Notes on Designing a Minibinder for an HpcH/HpaI Aldolase/Citrate Lyase Domain Protein

The target is an HpcH/HpaI aldolase/citrate lyase domain-containing protein from a member of the Mycoplasmatota, and the binder is a 94-residue minibinder.

Target sequence: MRKSLLFIPANHPGMLQNVDIFDADGIIFDLEDGVALTEKDAAMDLLASFFKHFHLKNIEKIVRINEINDLDLIMCEQIDTVCLPKADTDVLKLLDKKLSTLEKKYRLTHKIQVIALIETPESILNALSIAKQPRVNGLLLGAEDLSTYLGVRRTLEGKEIEFARNMVIYAAKSMGIDAIDTPFTDTNDIDGLNKDIEYAKQLGMNAKACIHPNQIESVNHLFRPSQEDILFAQKILLAKEQADREGLGAFSVDGKMVDKPIIDRALQIIKASKE

Starting binder: DLLEFFGGSRSPREAEVDYLQYELLQELRPYFSPRQLLQVPNLSDRIPDMKTEEELDEAIEEFERELSKDASPEVIELQPKVVEYQRQIFEILR

Predicted complex (target, then binder):
């Protein structure tokens, strides 16, 4: 499961050369809104050159495309995932066909995955249908574009995007894929970032996009299970082992009844702690 | 090769800065943690906005304090080279 994804504009060699030091789980190399229209062709050439000369290890390499045909210029073995802006089901079906063609053409040794960017009112309402599309293994909320479509202002509290967050979370969780929270745009406010992460995690997000390297440590740290959560999960699993040996269908830990949902949650916490 | 990649920079001065940072970070990687490595671009990204050498001196003093926290002897030994790089960036861009 991802925790941190860092957006890097693909037209900036200084940013590209440093992507492997930031400790993000993945890099989103941006050919879309992070790059001026007049610079997009140059950005594609630079990104292709980057993948030729730099071999990245232990980092997911994601490209946010402008359009599907961008992939003809940049596809290579190093690309793990495509991020599709303003995702809809019809475009995702076309993207699946295009990726299948490119996988054969370049003899790729892996299947390219897709992160669907959910950033319009329609895509919020269709989030589950989008999550069901081929290759989709993450939904990313784009709250800045969404807020513009809704005619609302972004706030630190985030009440204006609470419905959108929940729709993305439920769609992603129903398919067992990543629920990725929208970036926090004030790169100078780490306290605000931490509150925003904690709120998104409380709702069910498991990951967050970053727009500045200084956000990565907070995202990585706060999406990990706490030590208290890990210790309690371990207590539950040990008690379950004893209850199974004794043929008990019900048991308690620290004075609380433990049932299957609580056991399943404990297993999830232990799995996440080893990631 | 690498010269072709850095030739994509917006200007010769920016290409020089990018290449110097790349070479420095390659030298630092065996000794610096990811958090320590990140402090290098964190400072250098602020340098173009600085108007006076006094602003640079103050920022470098803060940078030295942060880098020295829990630092290994190798990190402390390399600190002057990293500071020299930050001052070099100030001269190149200003």
């Amino acid at each position: 499961m991802r925790k941190s994804l860092l957006f890097i504009p693909a037209n900036h060699p200084g940013m590209l050369q440093n992507v492997d030091i930031f400790d993000a789980d993945g890099i989103i190399f941006d050919l879309e809104d992070g790059v001026a229209l007049t610079e997009k062709d140059a950005a594609m050439d630079l990104l292709a050159s980057f993948f030729k000369h730099f071999h990245l290890k232990n980092i997911e390499k994601i490209v946010r495309i402008n359009e599907i045909n961008d992939l003809d210029l940049i596809m290579c073995e190093q690309i793990d995932t495509v991020c599709l802006p303003k995702a809809d089901t019809d475009v995702l079906k076309l993207l699946d066909k295009k990726l299948s063609t490119l996988e054969k053409k370049y003899r790729l040794t892996h299947k390219i995955q897709v992160i669907a960017l959910i950033e319009t009112p329609e895509s919020i309402l269709n989030a589950l249908s989008i999550a069901k599309q081929p290759r989709v293994n993450g939904l990313l909320l784009g709250a800045e574009d969404l807020s513009t479509y809704l005619g609302v202002r972004r706030t630190l509290e985030g009440k204006e995007i609470e419905f959108a967050r929940n729709m993305v979370i439920y769609a992603a969780k129903s398919m067992g894929i990543d629920a990725i929270d929208t970036p926090f745009t004030d790169t100078n406010d780490i306290d605000g970032l931490n509150k925003d992460i904690e709120y998104a995690k409380q709702l069910g997000m498991n990951a967050k996009a970053c727009i500045h390297p200084n956000q990565i440590e907070s995202v990585n740290h706060l999406f990990r299970p706490s030590q208290e959560d890990i210790l309690f999960a371990q207590k539950i699993l040990l008690a379950k082992e004893q209850a199974d040996r004794e043929g008990l269908g019900a048991f308690s830990v620290d004075g609380k009844m433990v049932d299957k949902p609580i056991i399943d949650r404990a297993l999830q916490i232990i799995k996440a702690s080893k990631e | 090769d690498l010269l072709e990649f850095f030739g994509g920079s917006r200007s010769p001065r920016e290409a020089e800065v990018d290449y110097l940072q790349y070479e420095l970070l390659q030298e630092l990687r065996p000794y610096f943690s990811p958090r320590q490595l990140l402090q290098v671009p964190n400072l250098s990204d602020r340098i173009p906005d600085m108007k006076t050498e006094e602003e640079l001196d103050e920022a470098i003093e803060e940078f030295e304090r942060e880098l020295s926290k829990d630092a290994s002897p190798e990190v402390i030994e390399l600190q002057p080279k990293v500071v020299e790089y930050q001052r070099q960036i100030f001269e190149i861009l200003r």

Every structure and every outcome below was computed from predicted models, and none was measured in a laboratory.

Trial 1 made the mutation Leu25 to Ala in the binder's second helix. The verdict was a predicted loss, plain in size, against the template, which was then the starting design. Leu25 had made only light contact with the target's Asn18 and Ile21. With Ala25 the model gave no reliable placement of the binder, so no new contacts can be read. The likely reason is size: alanine offers much less nonpolar surface than leucine. The template stayed as it was.

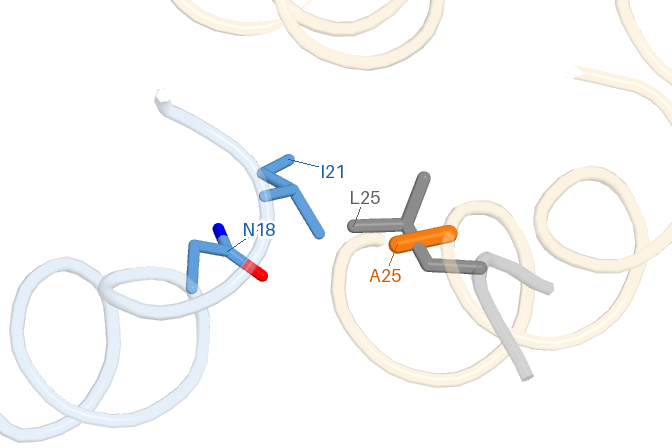
Leu25 to Ala, with the variant laid onto the earlier design's pose, near the target's Asn18 and Ile21; the old side chain is gray, the new one orange and the target's residues blue. Each close-up shows one of several predicted models, with close polar atoms joined by dashes; the text goes by what most predictions agree on, which may be fewer bonds.

Trial 2 made the mutation Phe5 to Glu in the first helix. Its predicted effect was unfavorable for binding, by a plain margin. Phe5 had sat among the target's Pro13, Leu16, Leu46, Phe50 and Phe54, a largely greasy group. The Glu5 variant had no dependable modelled pose. A negative charge probably suits such nonpolar surroundings poorly. The template was again unchanged.

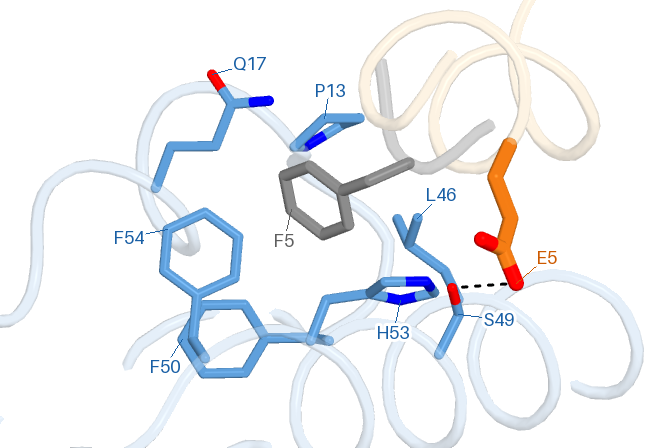
Phe5 to Glu, shown with the target's Pro13, Gln17, Leu46, Ser49, Phe50, His53 and Phe54.

Trial 3 made the mutation Pro41 to Phe in the third helix. Carrying it, the binder was predicted to interact with the target more strongly than the template did, by a plain margin. Pro41 had made no lasting contact with the target. Phe41 lay against the target's Met15, Asn18, Ile21 and Phe22, and the binder's Arg10 now also touched the target's Pro13. The gain may come from the larger aromatic side chain covering nonpolar surface that proline had left open. Phe41 was carried into the new template.

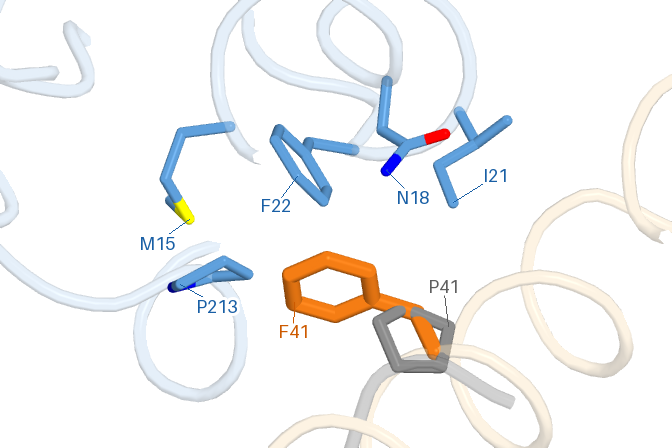
Pro41 to Phe, shown with the target's Met15, Asn18, Ile21, Phe22 and Pro213.

Trial 4 combined two mutations, Gly8 to Leu in the first helix and Leu38 to Ile in the third. The verdict was a large predicted gain. Gly8 had made no steady contact, and Leu8 brushed the target's Leu46 and Ser49. Ile38 kept the contacts of Leu38 with the target's Phe22 and Pro213. Elsewhere, the binder's Glu4 gained a hydrogen bond to the target's His53, while Phe41 lost its contact with Ile21. The added nonpolar surface at position 8 may have helped, but the pair was never separated, so neither mutation can claim the credit. Both entered the template.

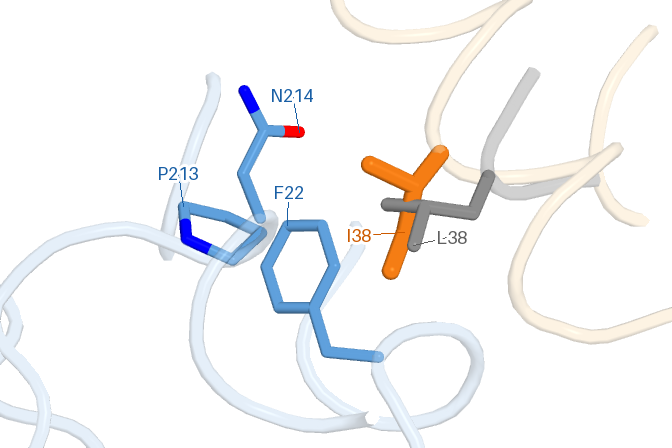
Leu38 to Ile, shown with the target's Phe22, Pro213 and Asn214.

Trial 5 made the mutation Gln26 to Leu in the second helix. The predicted effect was strongly unfavorable for binding. Gln26 had formed a hydrogen bond to the target's Asp20, whereas Leu26 found no steady partner. The binder's Glu4 also lost its contacts with the target's His53. Leucine cannot hydrogen bond through its side chain, which probably left Asp20 less well matched. The template was kept.

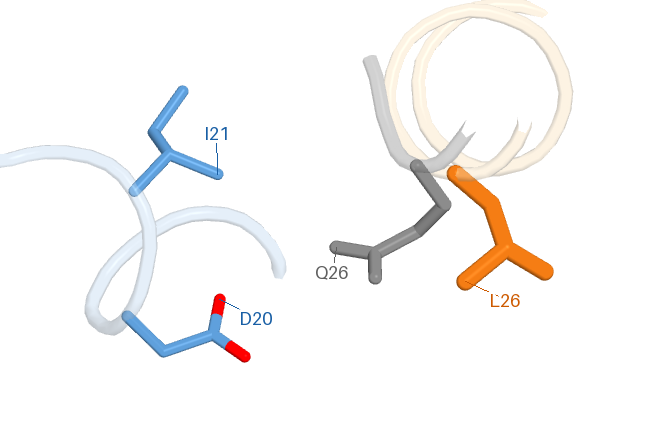
Gln26 to Leu, shown with the target's Asp20 and Ile21.

Trial 6 combined Asp1 to Asn, in the loop at the start of the binder, with Ile38 to Phe in the third helix. Carrying both, the binder was predicted to hold the target far more weakly than the template did. Yet the direct contacts survived: residue 1 kept its backbone hydrogen bond to the target's His53, and Phe38 still touched Phe22 and Pro213. The losses lay elsewhere, in Glu4's contacts with His53 and in the hydrogen bond from the binder's Gln21 to the target's Asn18. One possibility is that the bulkier Phe38 fitted less well, but the pairing leaves that unproven. Neither mutation was kept.

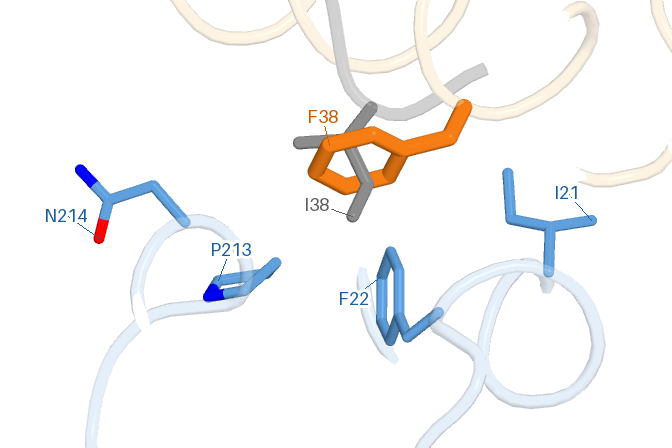
Ile38 to Phe, shown with the target's Ile21, Phe22, Pro213 and Asn214.

Trial 7 combined Phe6 to Tyr in the first helix with Asp18 to Asn in the second. The verdict was a predicted gain of plain size. Phe6 had rested against the target's Gln17, and Tyr6 formed a hydrogen bond to it. Residue 18 kept its backbone hydrogen bond to the same Gln17, though its side chain no longer packed there. Glu4 gained a salt bridge with the target's Lys52, while Arg10 lost its contact with Pro13 and Leu25 its contact with Asn18. Tyrosine's hydroxyl plausibly suits a polar glutamine better than phenylalanine does, although the share of each mutation is unknown. Both joined the template.

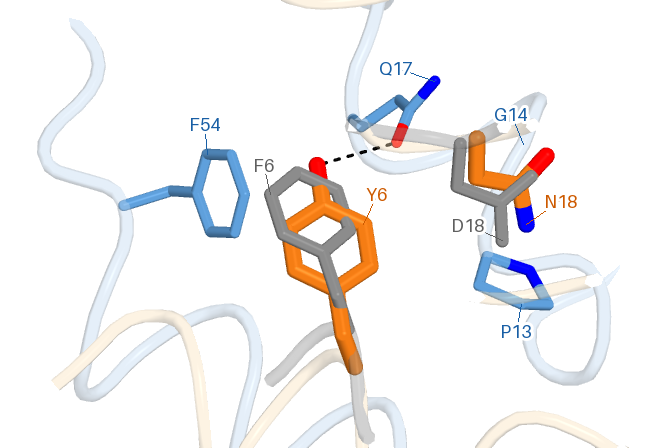
Phe6 to Tyr and Asp18 to Asn, shown with the target's Pro13, Gly14, Gln17 and Phe54.

Trial 8 combined Asp1 to Asn with Leu37 to Ile in the third helix. The predicted effect was strongly unfavorable for binding. Asn1 again kept the backbone hydrogen bond to the target's His53, and Ile37 still packed against Ile21, as Leu37 had. Several small contacts appeared, including Leu25 with Asn18, and Phe41 lost its contact with Met15. These changes do not account for so large a drop, and the pair cannot be untangled. The template stood.

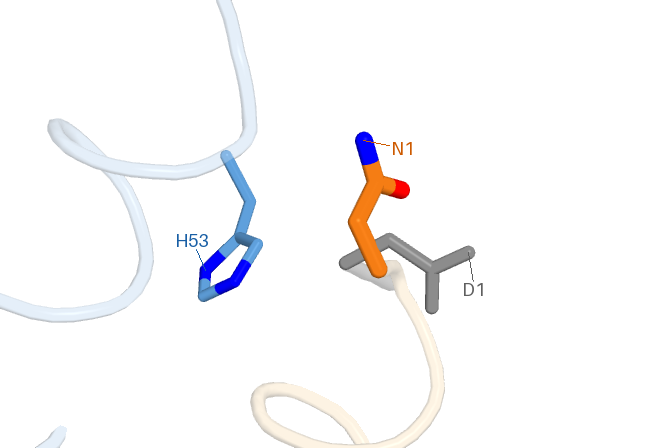
Asp1 to Asn, shown with the target's His53.

Trial 9 made the mutation Asn42 to Thr in the third helix. Carrying it, the binder was predicted to bind less strongly than the template, by a plain margin. Asn42 had formed a hydrogen bond to the target's Asn214. Thr42 lost that bond and made only faint contact with the target's His212. Small gains by Leu25 and Phe41 did not offset this. The likely reason is that threonine gave up a polar partner and got little in return. Asn42 was retained.

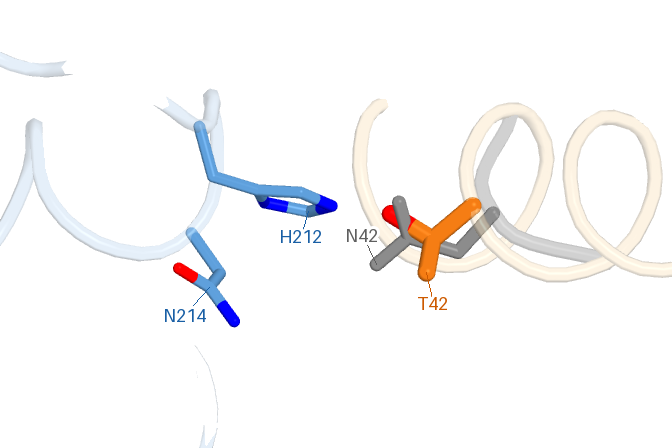
Asn42 to Thr, shown with the target's His212 and Asn214.

Trial 10 combined Arg29 to Lys in the second helix with Asn42 to Ile in the third. The verdict was neutral, with predicted binding about the same as the template's. Lys29 kept both the salt bridge with the target's Asp20 and the packing against Ile21. Ile42 lost the hydrogen bond to Asn214 but packed against His212. Keeping the positive charge opposite Asp20 may explain part of this tolerance. With no gain, neither mutation was carried forward.

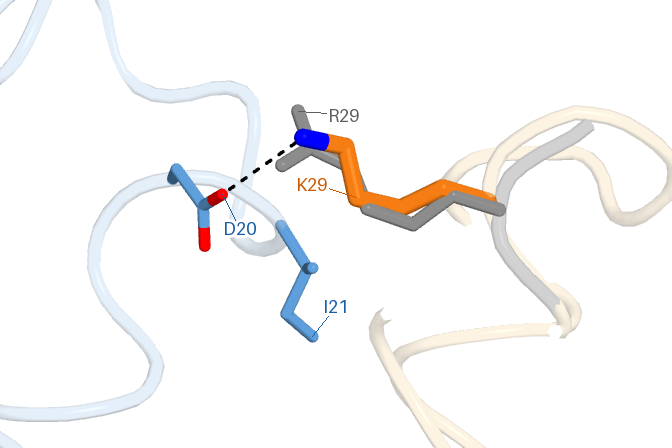
Arg29 to Lys, shown with the target's Asp20 and Ile21.

Trial 11 combined Gln21 to Met and Tyr22 to Phe, both in the second helix. The predicted effect was unfavorable for binding, by a plain margin. Gln21 had hydrogen bonded to the target's Gln17 and Asn18, and Met21 merely grazed Gln17. Phe22 kept Tyr22's packing against Gln17 and Phe54. The contacts therefore point towards position 21, where methionine cannot replace glutamine's hydrogen bonds, but the pairing keeps this tentative. The template did not change.

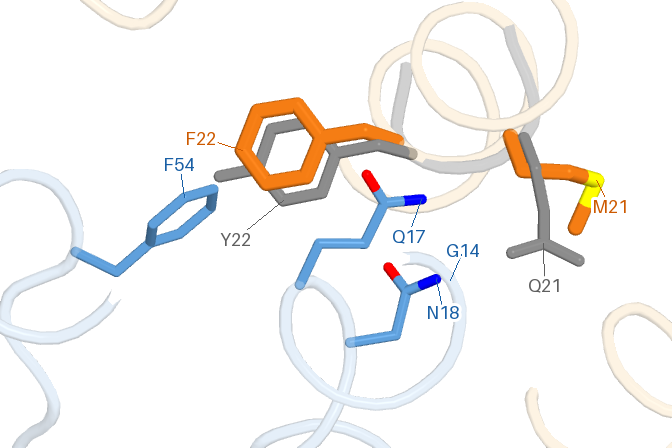
Gln21 to Met and Tyr22 to Phe, shown with the target's Gly14, Gln17, Asn18 and Phe54.

Trial 12 combined Leu8 to Lys in the first helix with Asn42 to Asp in the third. Carrying both, the binder was predicted to interact more weakly than the template, by a plain margin. Leu8 had packed against the target's Leu46. Lys8 touched Asp45, Leu46 and Ser49 and formed a salt bridge with Asp45. Asp42 exchanged the hydrogen bond to Asn214 for one to His212. On contacts alone this looks no poorer, so the listed interactions do not explain the loss. Leu8 and Asn42 stayed.

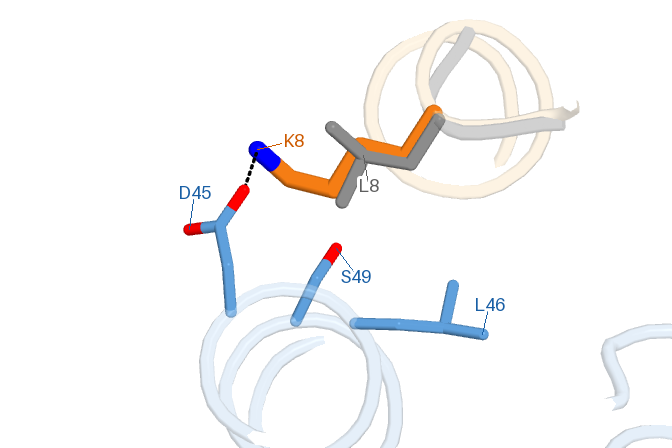
Leu8 to Lys, shown with the target's Asp45, Leu46 and Ser49.

Trial 13 combined Phe5 to Trp in the first helix with Phe41 to Tyr in the third. The verdict was neutral, a predicted match for the template. Trp5 kept all of Phe5's packing and added contact and a hydrogen bond to the target's Gln17. Tyr41 held on to Phe22 but lost Met15, and both Tyr6 and Gln21 lost their hydrogen bonds to Gln17. Aromatic character was preserved at both positions, which may be why little changed overall. The template remained in place.

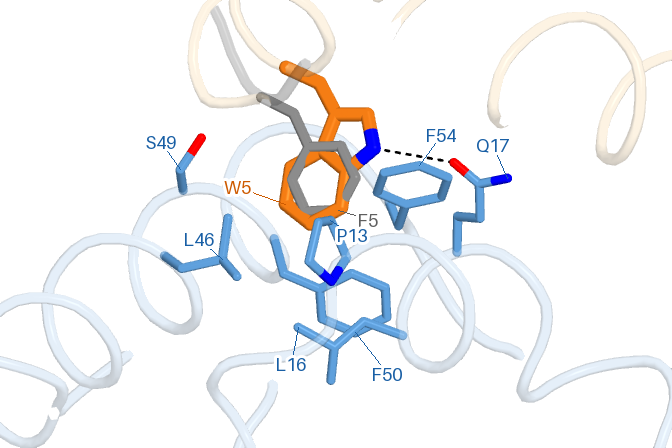
Phe5 to Trp, shown with the target's Pro13, Leu16, Gln17, Leu46, Ser49, Phe50 and Phe54.

Trial 14 combined Ser9 to Gly, in the loop after the first helix, with Tyr22 to Asp in the second helix. The predicted effect was strongly unfavorable for binding. Ser9 had only skimmed the target's Pro13, while Tyr22 had packed against Gln17 and Phe54. The model offered no trustworthy pose for the variant. Replacing an aromatic ring with a small charged group beside Phe54 is a plausible cause, though Gly9 cannot be excluded. Neither mutation was kept.

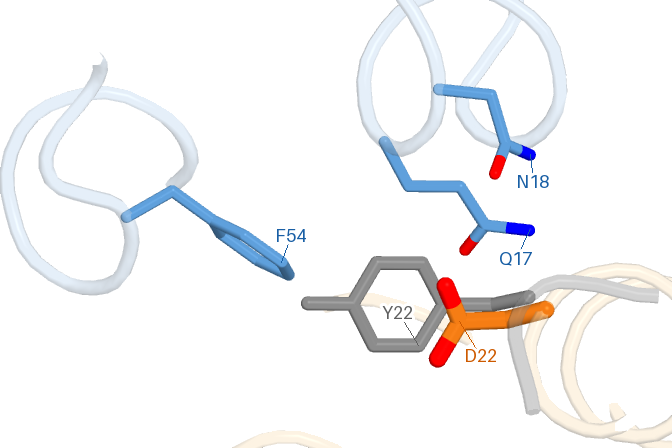
Tyr22 to Asp, shown with the target's Gln17, Asn18 and Phe54.

The best design overall was therefore the template set in trial 7, carrying Phe41, Leu8, Ile38, Tyr6 and Asn18. It was predicted to be far better than the starting design.

Final binder: DLLEFYGLSRSPREAEVNYLQYELLQELRPYFSPRQLIQVFNLSDRIPDMKTEEELDEAIEEFERELSKDASPEVIELQPKVVEYQRQIFEILR

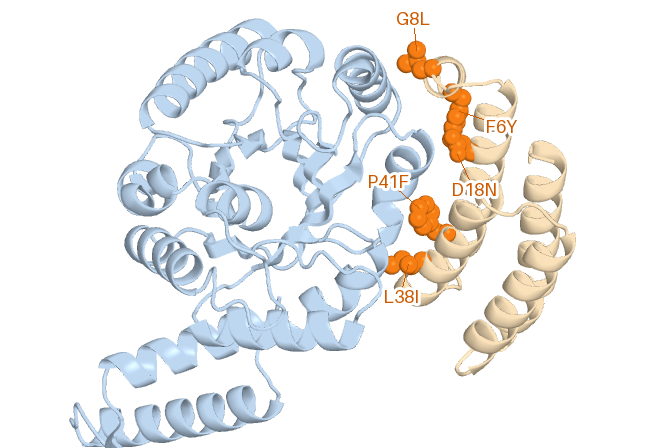
The whole final complex, with the target pale blue, the binder pale orange, and the side chains that differ from the start shown as orange spheres.

What do the predictions favor against this target? At position 5, a large aromatic side chain among Pro13, Leu16, Leu46, Phe50 and Phe54: Trp was tolerated alongside another mutation, while Glu alone was not. At position 41, an aromatic residue near Phe22: Phe beat Pro, and Tyr held level in a pair. Position 22 probably wants an aromatic ring beside Phe54, and position 25 favored leucine over alanine.

Around this greasy core, polar partners seem to matter. Gln26 was favored over Leu near Asp20, and Gln21 appears useful beside Gln17 and Asn18. Position 29 should probably stay positively charged to face Asp20. Position 42 is less clear: Asn was favored over Thr, yet Ile came out level in a pair.

Some lessons must stay tentative. Leu8, Ile38, Tyr6 and Asn18 arrived in winning pairs, so their separate worth is unknown. Asp1 to Asn appeared twice in much weaker pairs, which is a reason for caution rather than proof. Above all, the predictions advise against putting a negative charge into the nonpolar pocket around position 5, trimming Leu25, or assuming that a new salt bridge, such as the one from Lys8, will improve binding.